User: The target is a MarR family transcriptional regulator: MERSVAERATAEQLAISLREAITRLNRRVRQERPVGDLTFSQLSALTSLQLAGALTPRELADVERVQPPTMTKIVGKLEERGLVARTPHPTDRRQVILAATERGRAVYVQFEKARNEWLAQQLEELSTEERDALERAAEILQQVARA

The starting minibinder is: SSLRERAERLAERSRGDRALHEFFAVVLEVADVIESDPERLRQLAQRLDVRYEVYVRRRGGRPDPAMAEAIEAVRRGDPRQLERALERLARRFQ

Modelled complex:
Amino acid sequence: MERSVAERATAEQLAISLREAITRLNRRVRQERPVGDLTFSQLSALTSLQLAGALTPRELADVERVQPPTMTKIVGKLEERGLVARTPHPTDRRQVILAATERGRAVYVQFEKARNEWLAQQLEELSTEERDALERAAEILQQVARA
Amino acid sequence: SSLRERAERLAERSRGDRALHEFFAVVLEVADVIESDPERLRQLAQRLDVRYEVYVRRRGGRPDPAMAEAIEAVRRGDPRQLERALERLARRFQ
């Protein structure tokens, strides 16, 4: 679909504004995590496993956009802490399936709760119209992210 | 139901492609709850997003509009939209 020069320039300005806002909000939300020694990469991998239910190490590396040796280290740390477990792959015995343990799920829930509590408190300060706009924006952003 | 039947066929016909099969296996679970369990539906939508990312990454980052539409339908709780997305996906096996 072709668009006018003015519409393209406006979309580019919005993209810059959205990227800056998303980056800053994410950084602020990340401050609302329990004290612990998990790196961001370790928490991200745990989150992906919790959301997906189970992933092979290759699938996890693909989702996290890291190289296999890096994923091996991340998974090793999560296993050391009892947060992730391996089981044999159901159809290929040479592969394993990774999944969050009950303790790993509890850690994920703890982080999710801390982040959501802070954000919910900030959203309570907004008008109903502002919250509705953010709800619509969240839906749109998720759709764009799948494009 | 028609939605469940479509999801079952797609899950069966995609067994040769793990990434696609795992996606349709989740869609089959969706068919059981899409009209009755919003919290479970939200959880399944998150799972579909991860399965979609696995699939897209294996295709060199190429997005799949029909799979994306299916996920949107699940997040909206819209079984007719989901059925239309599944019909588009079914054409891959013809």

Where do they meet?

Reply: The site includes the target's Leu51 to Arg65 stretch and its C-terminal end, from Glu139 to Ala147. Binder helix 3 reaches both, helix 4 lies against the C-terminal end, and helix 2 approaches the target's Glu59. All structures and binding outcomes here are computer predictions, not measurements.

User: Does E72D, in helix 4, leave the binder's affinity intact?

Reply: Yes, predicted affinity is intact. The binder's Glu72 rests against the target's Gln143 and forms a salt bridge with its Arg146. The shorter aspartate keeps both contacts and is no longer near the target's like-charged Glu139. With no net gain, the starting design remains the running best.

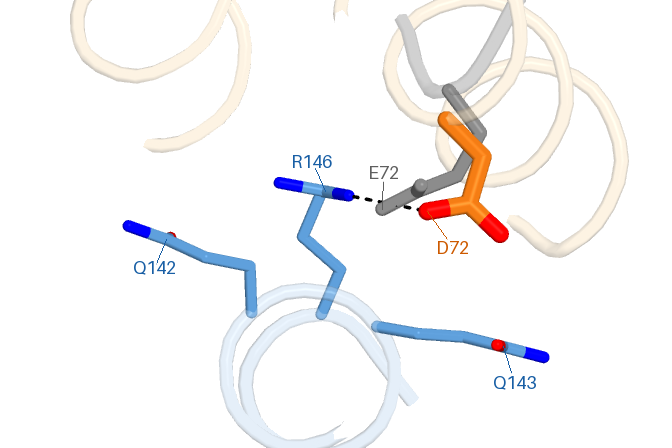
E72D beside the target's Gln142, Gln143 and Arg146, with the old side chain gray, the new one orange and target residues blue. The close-ups each come from a single predicted structure, whose polar contacts are dashed; a bond that most other predictions lack is treated as absent in the text.

User: Should R51H, in helix 3, be considered a downgrade from the running best?

Reply: No, it is predicted to be essentially a lateral move. The binder's Arg51 pairs with the target's Glu59 and hydrogen bonds to the backbone of its Ala54. Histidine gives up both but bonds to the target's Ala52 backbone, which suggests this salt bridge is dispensable. Arg51 stays.

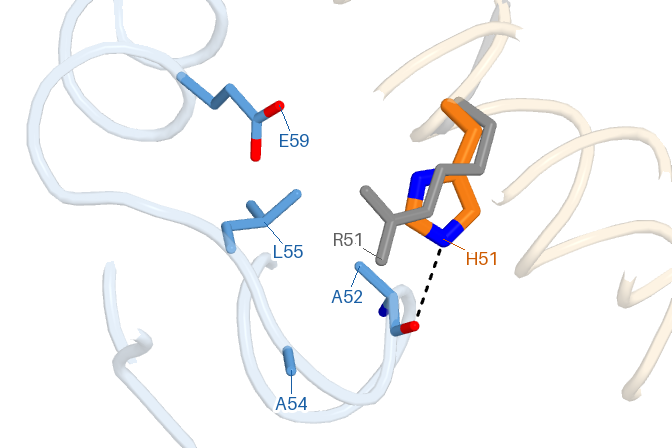
R51H with the target's Ala52, Ala54, Leu55 and Glu59.

User: If V54K were the only difference from the running best, would binding remain the same?

Reply: No, predicted binding falls sharply. Val54, in binder helix 3, nestles against the target's Glu59 and Val63. The lysine variant cannot be placed reliably, so its contacts are unknown. A long, charged side chain probably fits poorly in this small space, even with an acid nearby.

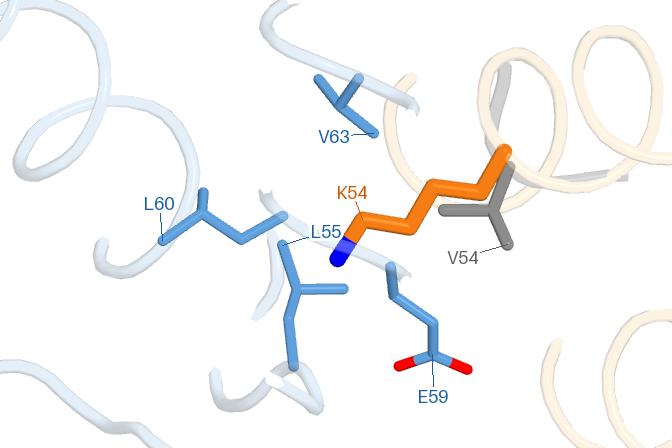
V54K laid onto the earlier design's pose, with the target's Leu55, Glu59, Leu60 and Val63.

User: Is complex formation favoured or disfavoured by R57E, also in helix 3?

Reply: Strongly disfavoured, in the model. The binder's Arg57 lies along the target's Asp62 and Arg65 and hydrogen bonds to the Asp62 backbone. Glutamate gains a salt bridge with Arg65, but loses that hydrogen bond and puts a negative charge beside Asp62. Those costs apparently outweigh the new pairing.

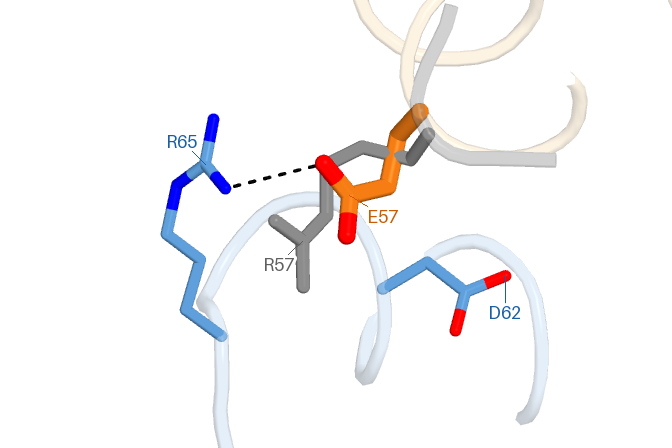
R57E with the target's Asp62 and Arg65.

User: Briefly: R15A and binding?

Reply: It improves predicted binding, and this variant becomes the running best. Position 15 is in a binder loop, where neither residue makes lasting contact with the target. Elsewhere, the binder's Arg57 gains contact with the target's Val63 and a hydrogen bond to its backbone, while the binder's Glu53 loses the target's Val63 and Arg65. Any benefit seems indirect.

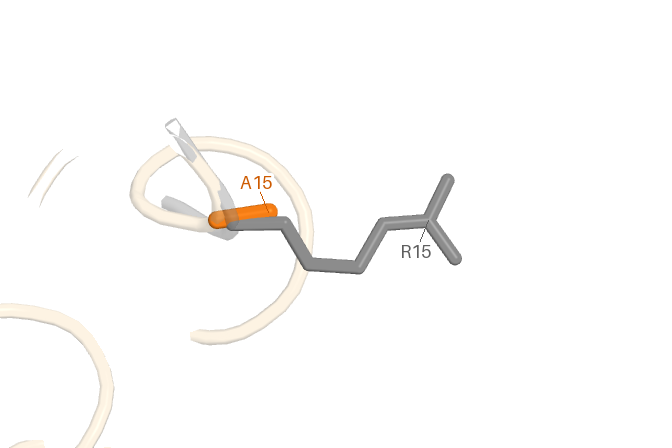
R15A, with no target residue close enough to draw.

User: How would R18F, in helix 2, change the interaction with the target?

Reply: It is expected to weaken it. The binder's Arg18 forms a salt bridge with the target's Glu59. Phenylalanine touches the target's Thr56, Glu59 and His89, but has no charge to offer the acid, which may explain the drop. The binder's Arg57 also trades its bond to the target's Val63 backbone for one to Asp62.

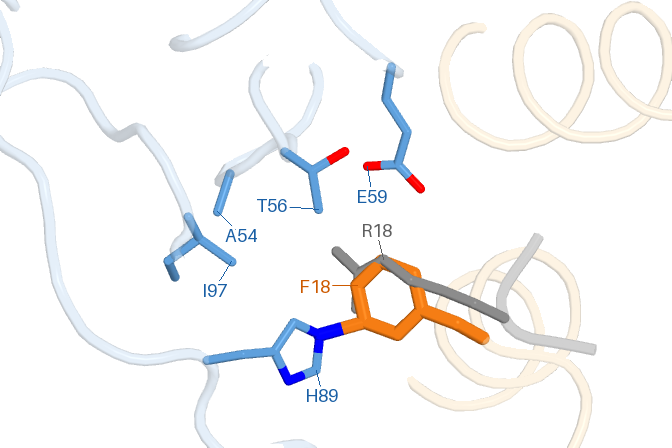
R18F with the target's Ala54, Thr56, Glu59, His89 and Ile97.

User: Does I71N, in helix 4, leave affinity intact?

Reply: No, predicted affinity drops. The binder's Ile71 leans on the target's Arg146, whereas asparagine makes no persistent contact, and the binder's Tyr52 loses its hold on Arg146 too. Arginine has a long hydrocarbon stem, which a nonpolar neighbour probably suits better than a small polar one.

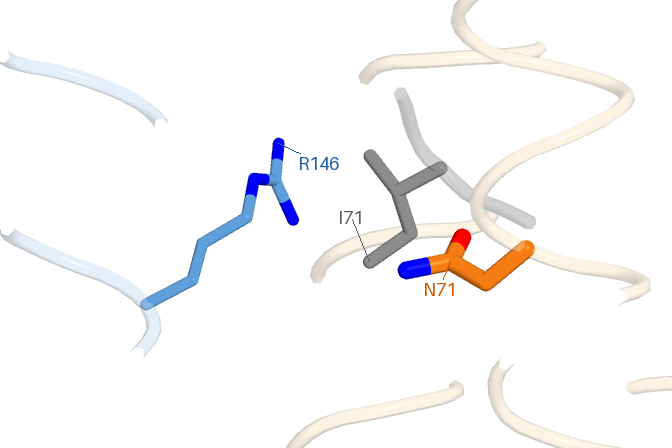
I71N with the target's Arg146.

User: Would P63Y, in the loop before helix 4, count as a downgrade?

Reply: Yes, a large predicted downgrade. The binder's Pro63 touches the target's last residue, Ala147. Tyrosine reaches the target's Arg146 as well, but the binder's Arg57 comes away from the target's Val63. Proline's rigid ring may shape the loop, or tyrosine may simply be too bulky here.

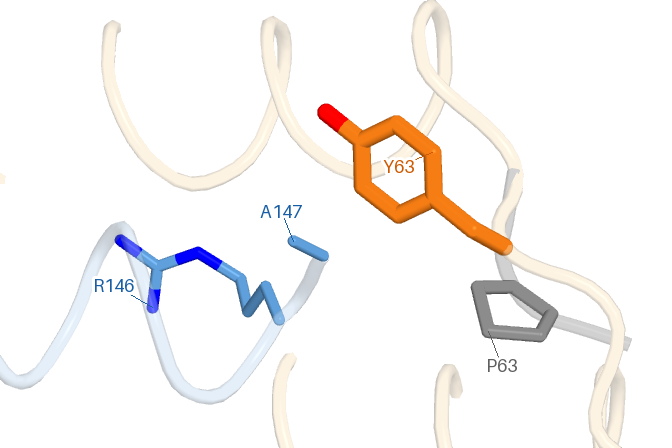
P63Y with the target's Arg146 and Ala147.

User: With A68F as the only change, would binding stay the same?

Reply: No, computed binding decreases greatly. Ala68, in binder helix 4, sits against the target's Arg146. Phenylalanine adds contact with the target's Gln143, but the binder's Tyr52 loses its hydrogen bond to the Arg146 backbone, and its Arg57 loses the target's Val63. The ring likely crowds a spot suited to a methyl group.

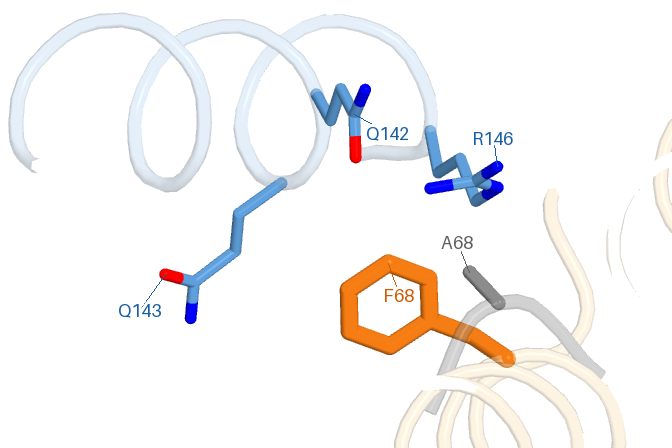
A68F with the target's Gln142, Gln143 and Arg146.

User: Does A90R, in helix 5, favour or disfavour complex formation?

Reply: Neither; predicted formation is essentially unaffected. Neither alanine nor arginine at this binder position engages the target, and the other contacts are unchanged, consistent with a position outside the interface. The running best keeps Ala90.

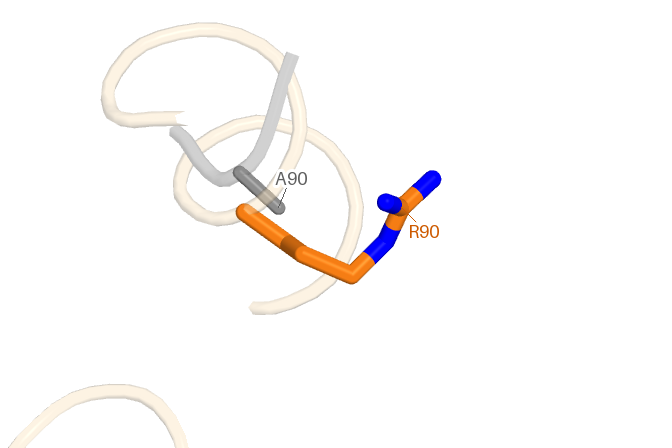
A90R, with no target residue near enough to show.

User: In short, R47G and binding?

Reply: It improves binding in the model, and joins R15A in the running best. Arg47, in binder helix 3, hydrogen bonds to the target's Leu51 backbone and touches its Ala52. Glycine only grazes Leu51, while the binder's Glu72 gains a hydrogen bond to the target's Gln143. Removing the long side chain may let the binder settle differently, though the contacts do not establish why.

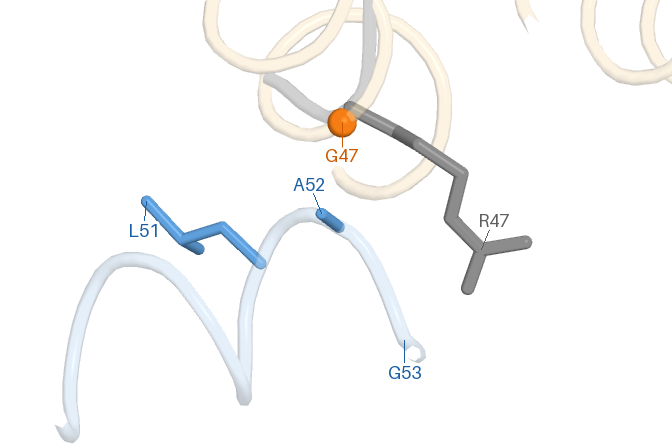
R47G with the target's Leu51, Ala52 and Gly53.

User: How would Y52W, in helix 3, change the interaction?

Reply: It is predicted to weaken it greatly. The binder's Tyr52 lies against the target's Arg146 and hydrogen bonds to its backbone. Tryptophan, larger and without a hydroxyl, loses the bond and hardly meets Arg146. The binder's Pro63 also parts from the target's Ala147, suggesting that this whole corner loosens.

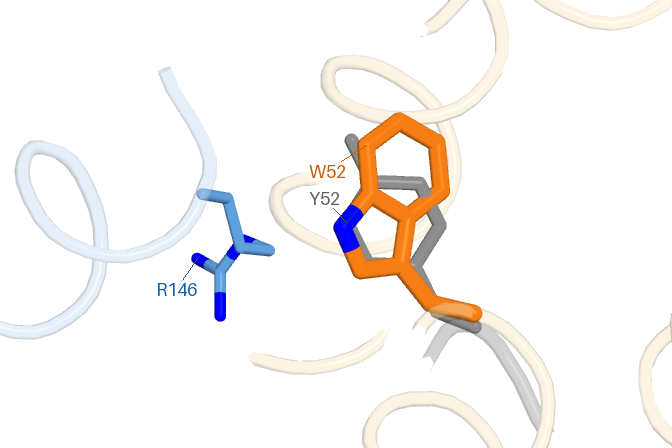
Y52W with the target's Arg146.

User: With Gly47 now in place, does R18F leave affinity intact?

Reply: No, modelled affinity drops again. Here the binder's Arg18 touches the target's Thr56 and pairs with its Glu59. Phenylalanine instead lies against the target's His89, Pro90 and Ile97. The ring finds different neighbours in the two backgrounds but loses the salt bridge in both, pointing to the charge as important.

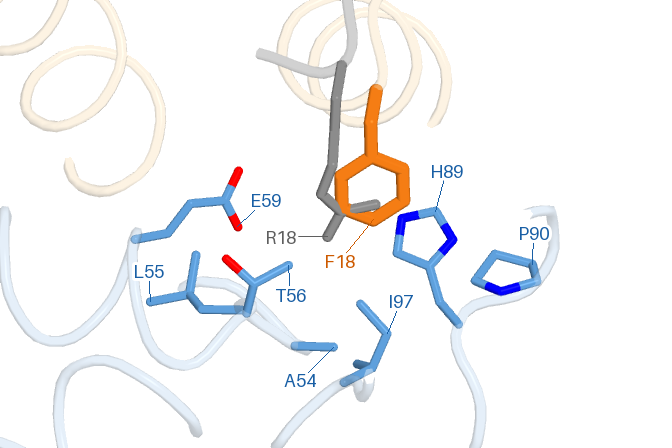
R18F with the target's Ala54, Leu55, Thr56, Glu59, His89, Pro90 and Ile97.

User: Is E72D a downgrade from the present running best?

Reply: No, the prediction is again roughly level. The binder's Glu72 now hydrogen bonds to the target's Gln143. Aspartate still touches Gln143 but exchanges that bond for a salt bridge with the target's Arg146. Either acid seems to find a polar partner, and Glu72 stays.

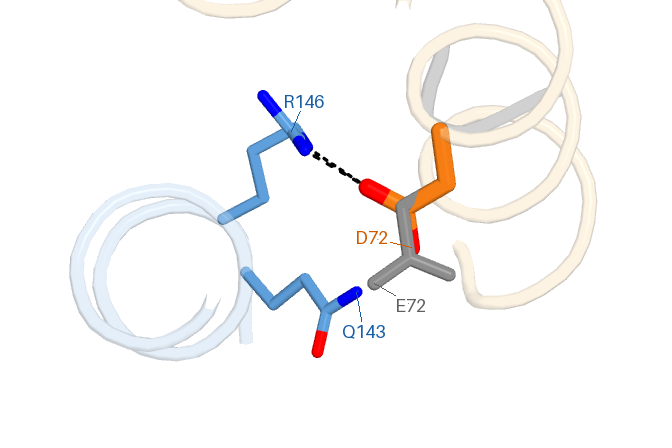
E72D with the target's Gln143 and Arg146.

User: If H21W, in helix 2, were the only difference, would binding be unchanged?

Reply: No, it is expected to decrease. Neither histidine nor tryptophan has a stable target contact here, but the binder's Arg18, one helical turn away, sits less closely against the target's Glu59. The bulkier ring may disturb its neighbour, although that explanation is tentative.

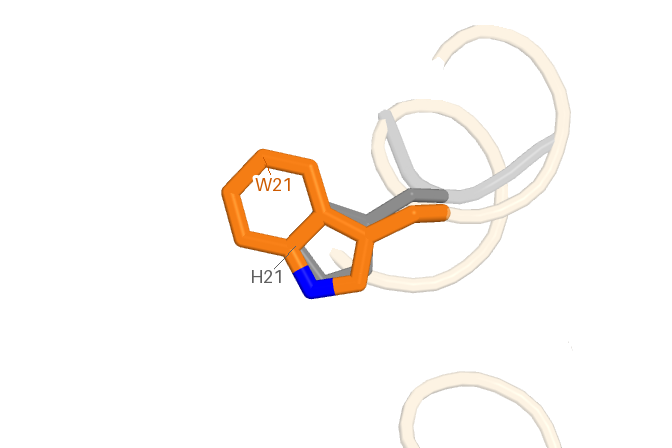
H21W, with no target residue close enough to draw.

User: Is the complex favoured or disfavoured by R75L, in helix 4?

Reply: Disfavoured, by prediction. The binder's Arg75 lies along the target's Gln142 and hydrogen bonds to it, despite the nearby positive charge of the target's Arg146. Leucine only brushes those two, and the binder's Glu72 loses its bond to the target's Gln143. Reach and hydrogen bonding seem to matter more than relieving charge repulsion.

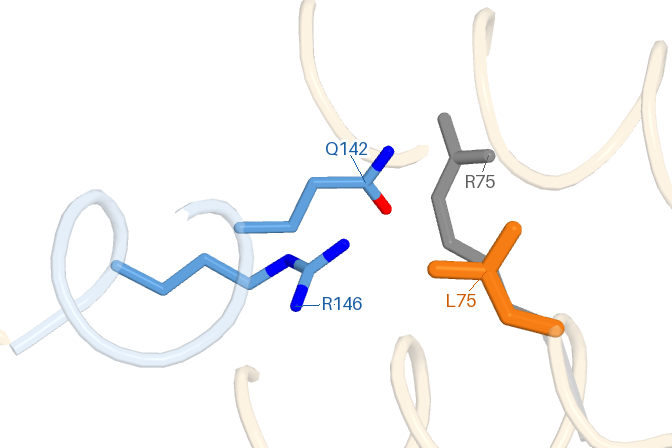
R75L with the target's Gln142 and Arg146.

User: Briefly: Y52I and binding?

Reply: It severely impairs predicted binding. Isoleucine loses both of Tyr52's interactions with the target's Arg146, the close fit and the backbone hydrogen bond. The binder's Pro63 and Glu72 also detach from the target's Ala147 and Gln143, respectively. Taken with tryptophan, this suggests that hydrophobic bulk cannot replace tyrosine's shape and hydroxyl.

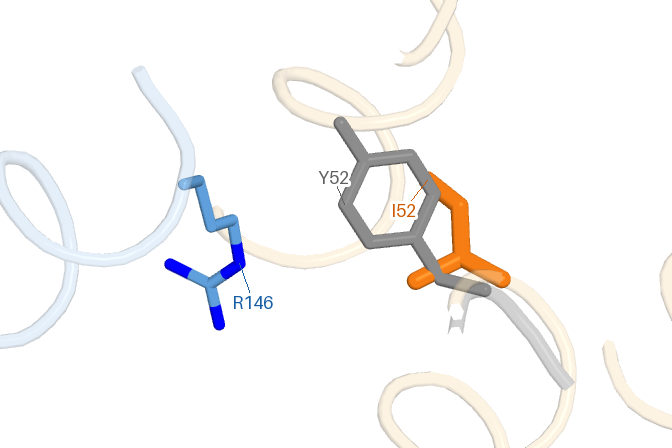
Y52I with the target's Arg146.

User: Which design comes out best overall?

Reply: The R15A+R47G variant, which has a confidently modelled interface and is predicted to bind better than the start: SSLRERAERLAERSAGDRALHEFFAVVLEVADVIESDPERLRQLAQGLDVRYEVYVRRRGGRPDPAMAEAIEAVRRGDPRQLERALERLARRFQ

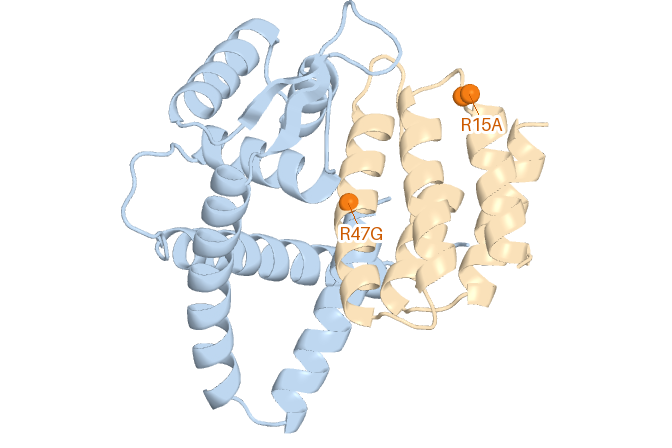
The whole final complex, with the target pale blue, the binder pale orange and side chains that differ from the start as orange spheres.

User: What does this target want from a binder?

Reply: The predictions favour a close fit around the target's Arg146 and Ala147. On the binder, that means tyrosine at 52 for the backbone hydrogen bond, proline at 63, a small residue at 68 and a nonpolar one at 71. Alongside, a long hydrogen bond donor at 75 suits the target's Gln142, and either acid serves at 72.

Along the target's Glu59 to Arg65 stretch, they favour a compact hydrophobic residue at binder position 54 and arginines at 18 and 57, the first for a salt bridge and the second for backbone hydrogen bonding. Binder positions 51 and 90 tolerate the replacements tried, while alanine at 15 and glycine at 47 are preferred to arginine, probably for indirect reasons.

The predictions argue against large rings at binder positions 18, 21, 63 and 68, tryptophan or isoleucine at 52, lysine at 54, glutamate at 57, and stripping Ile71 of its nonpolar surface or Arg75 of its hydrogen bond. Here, an added contact or a tempting charge pair can cost more than it brings when it displaces an existing fit.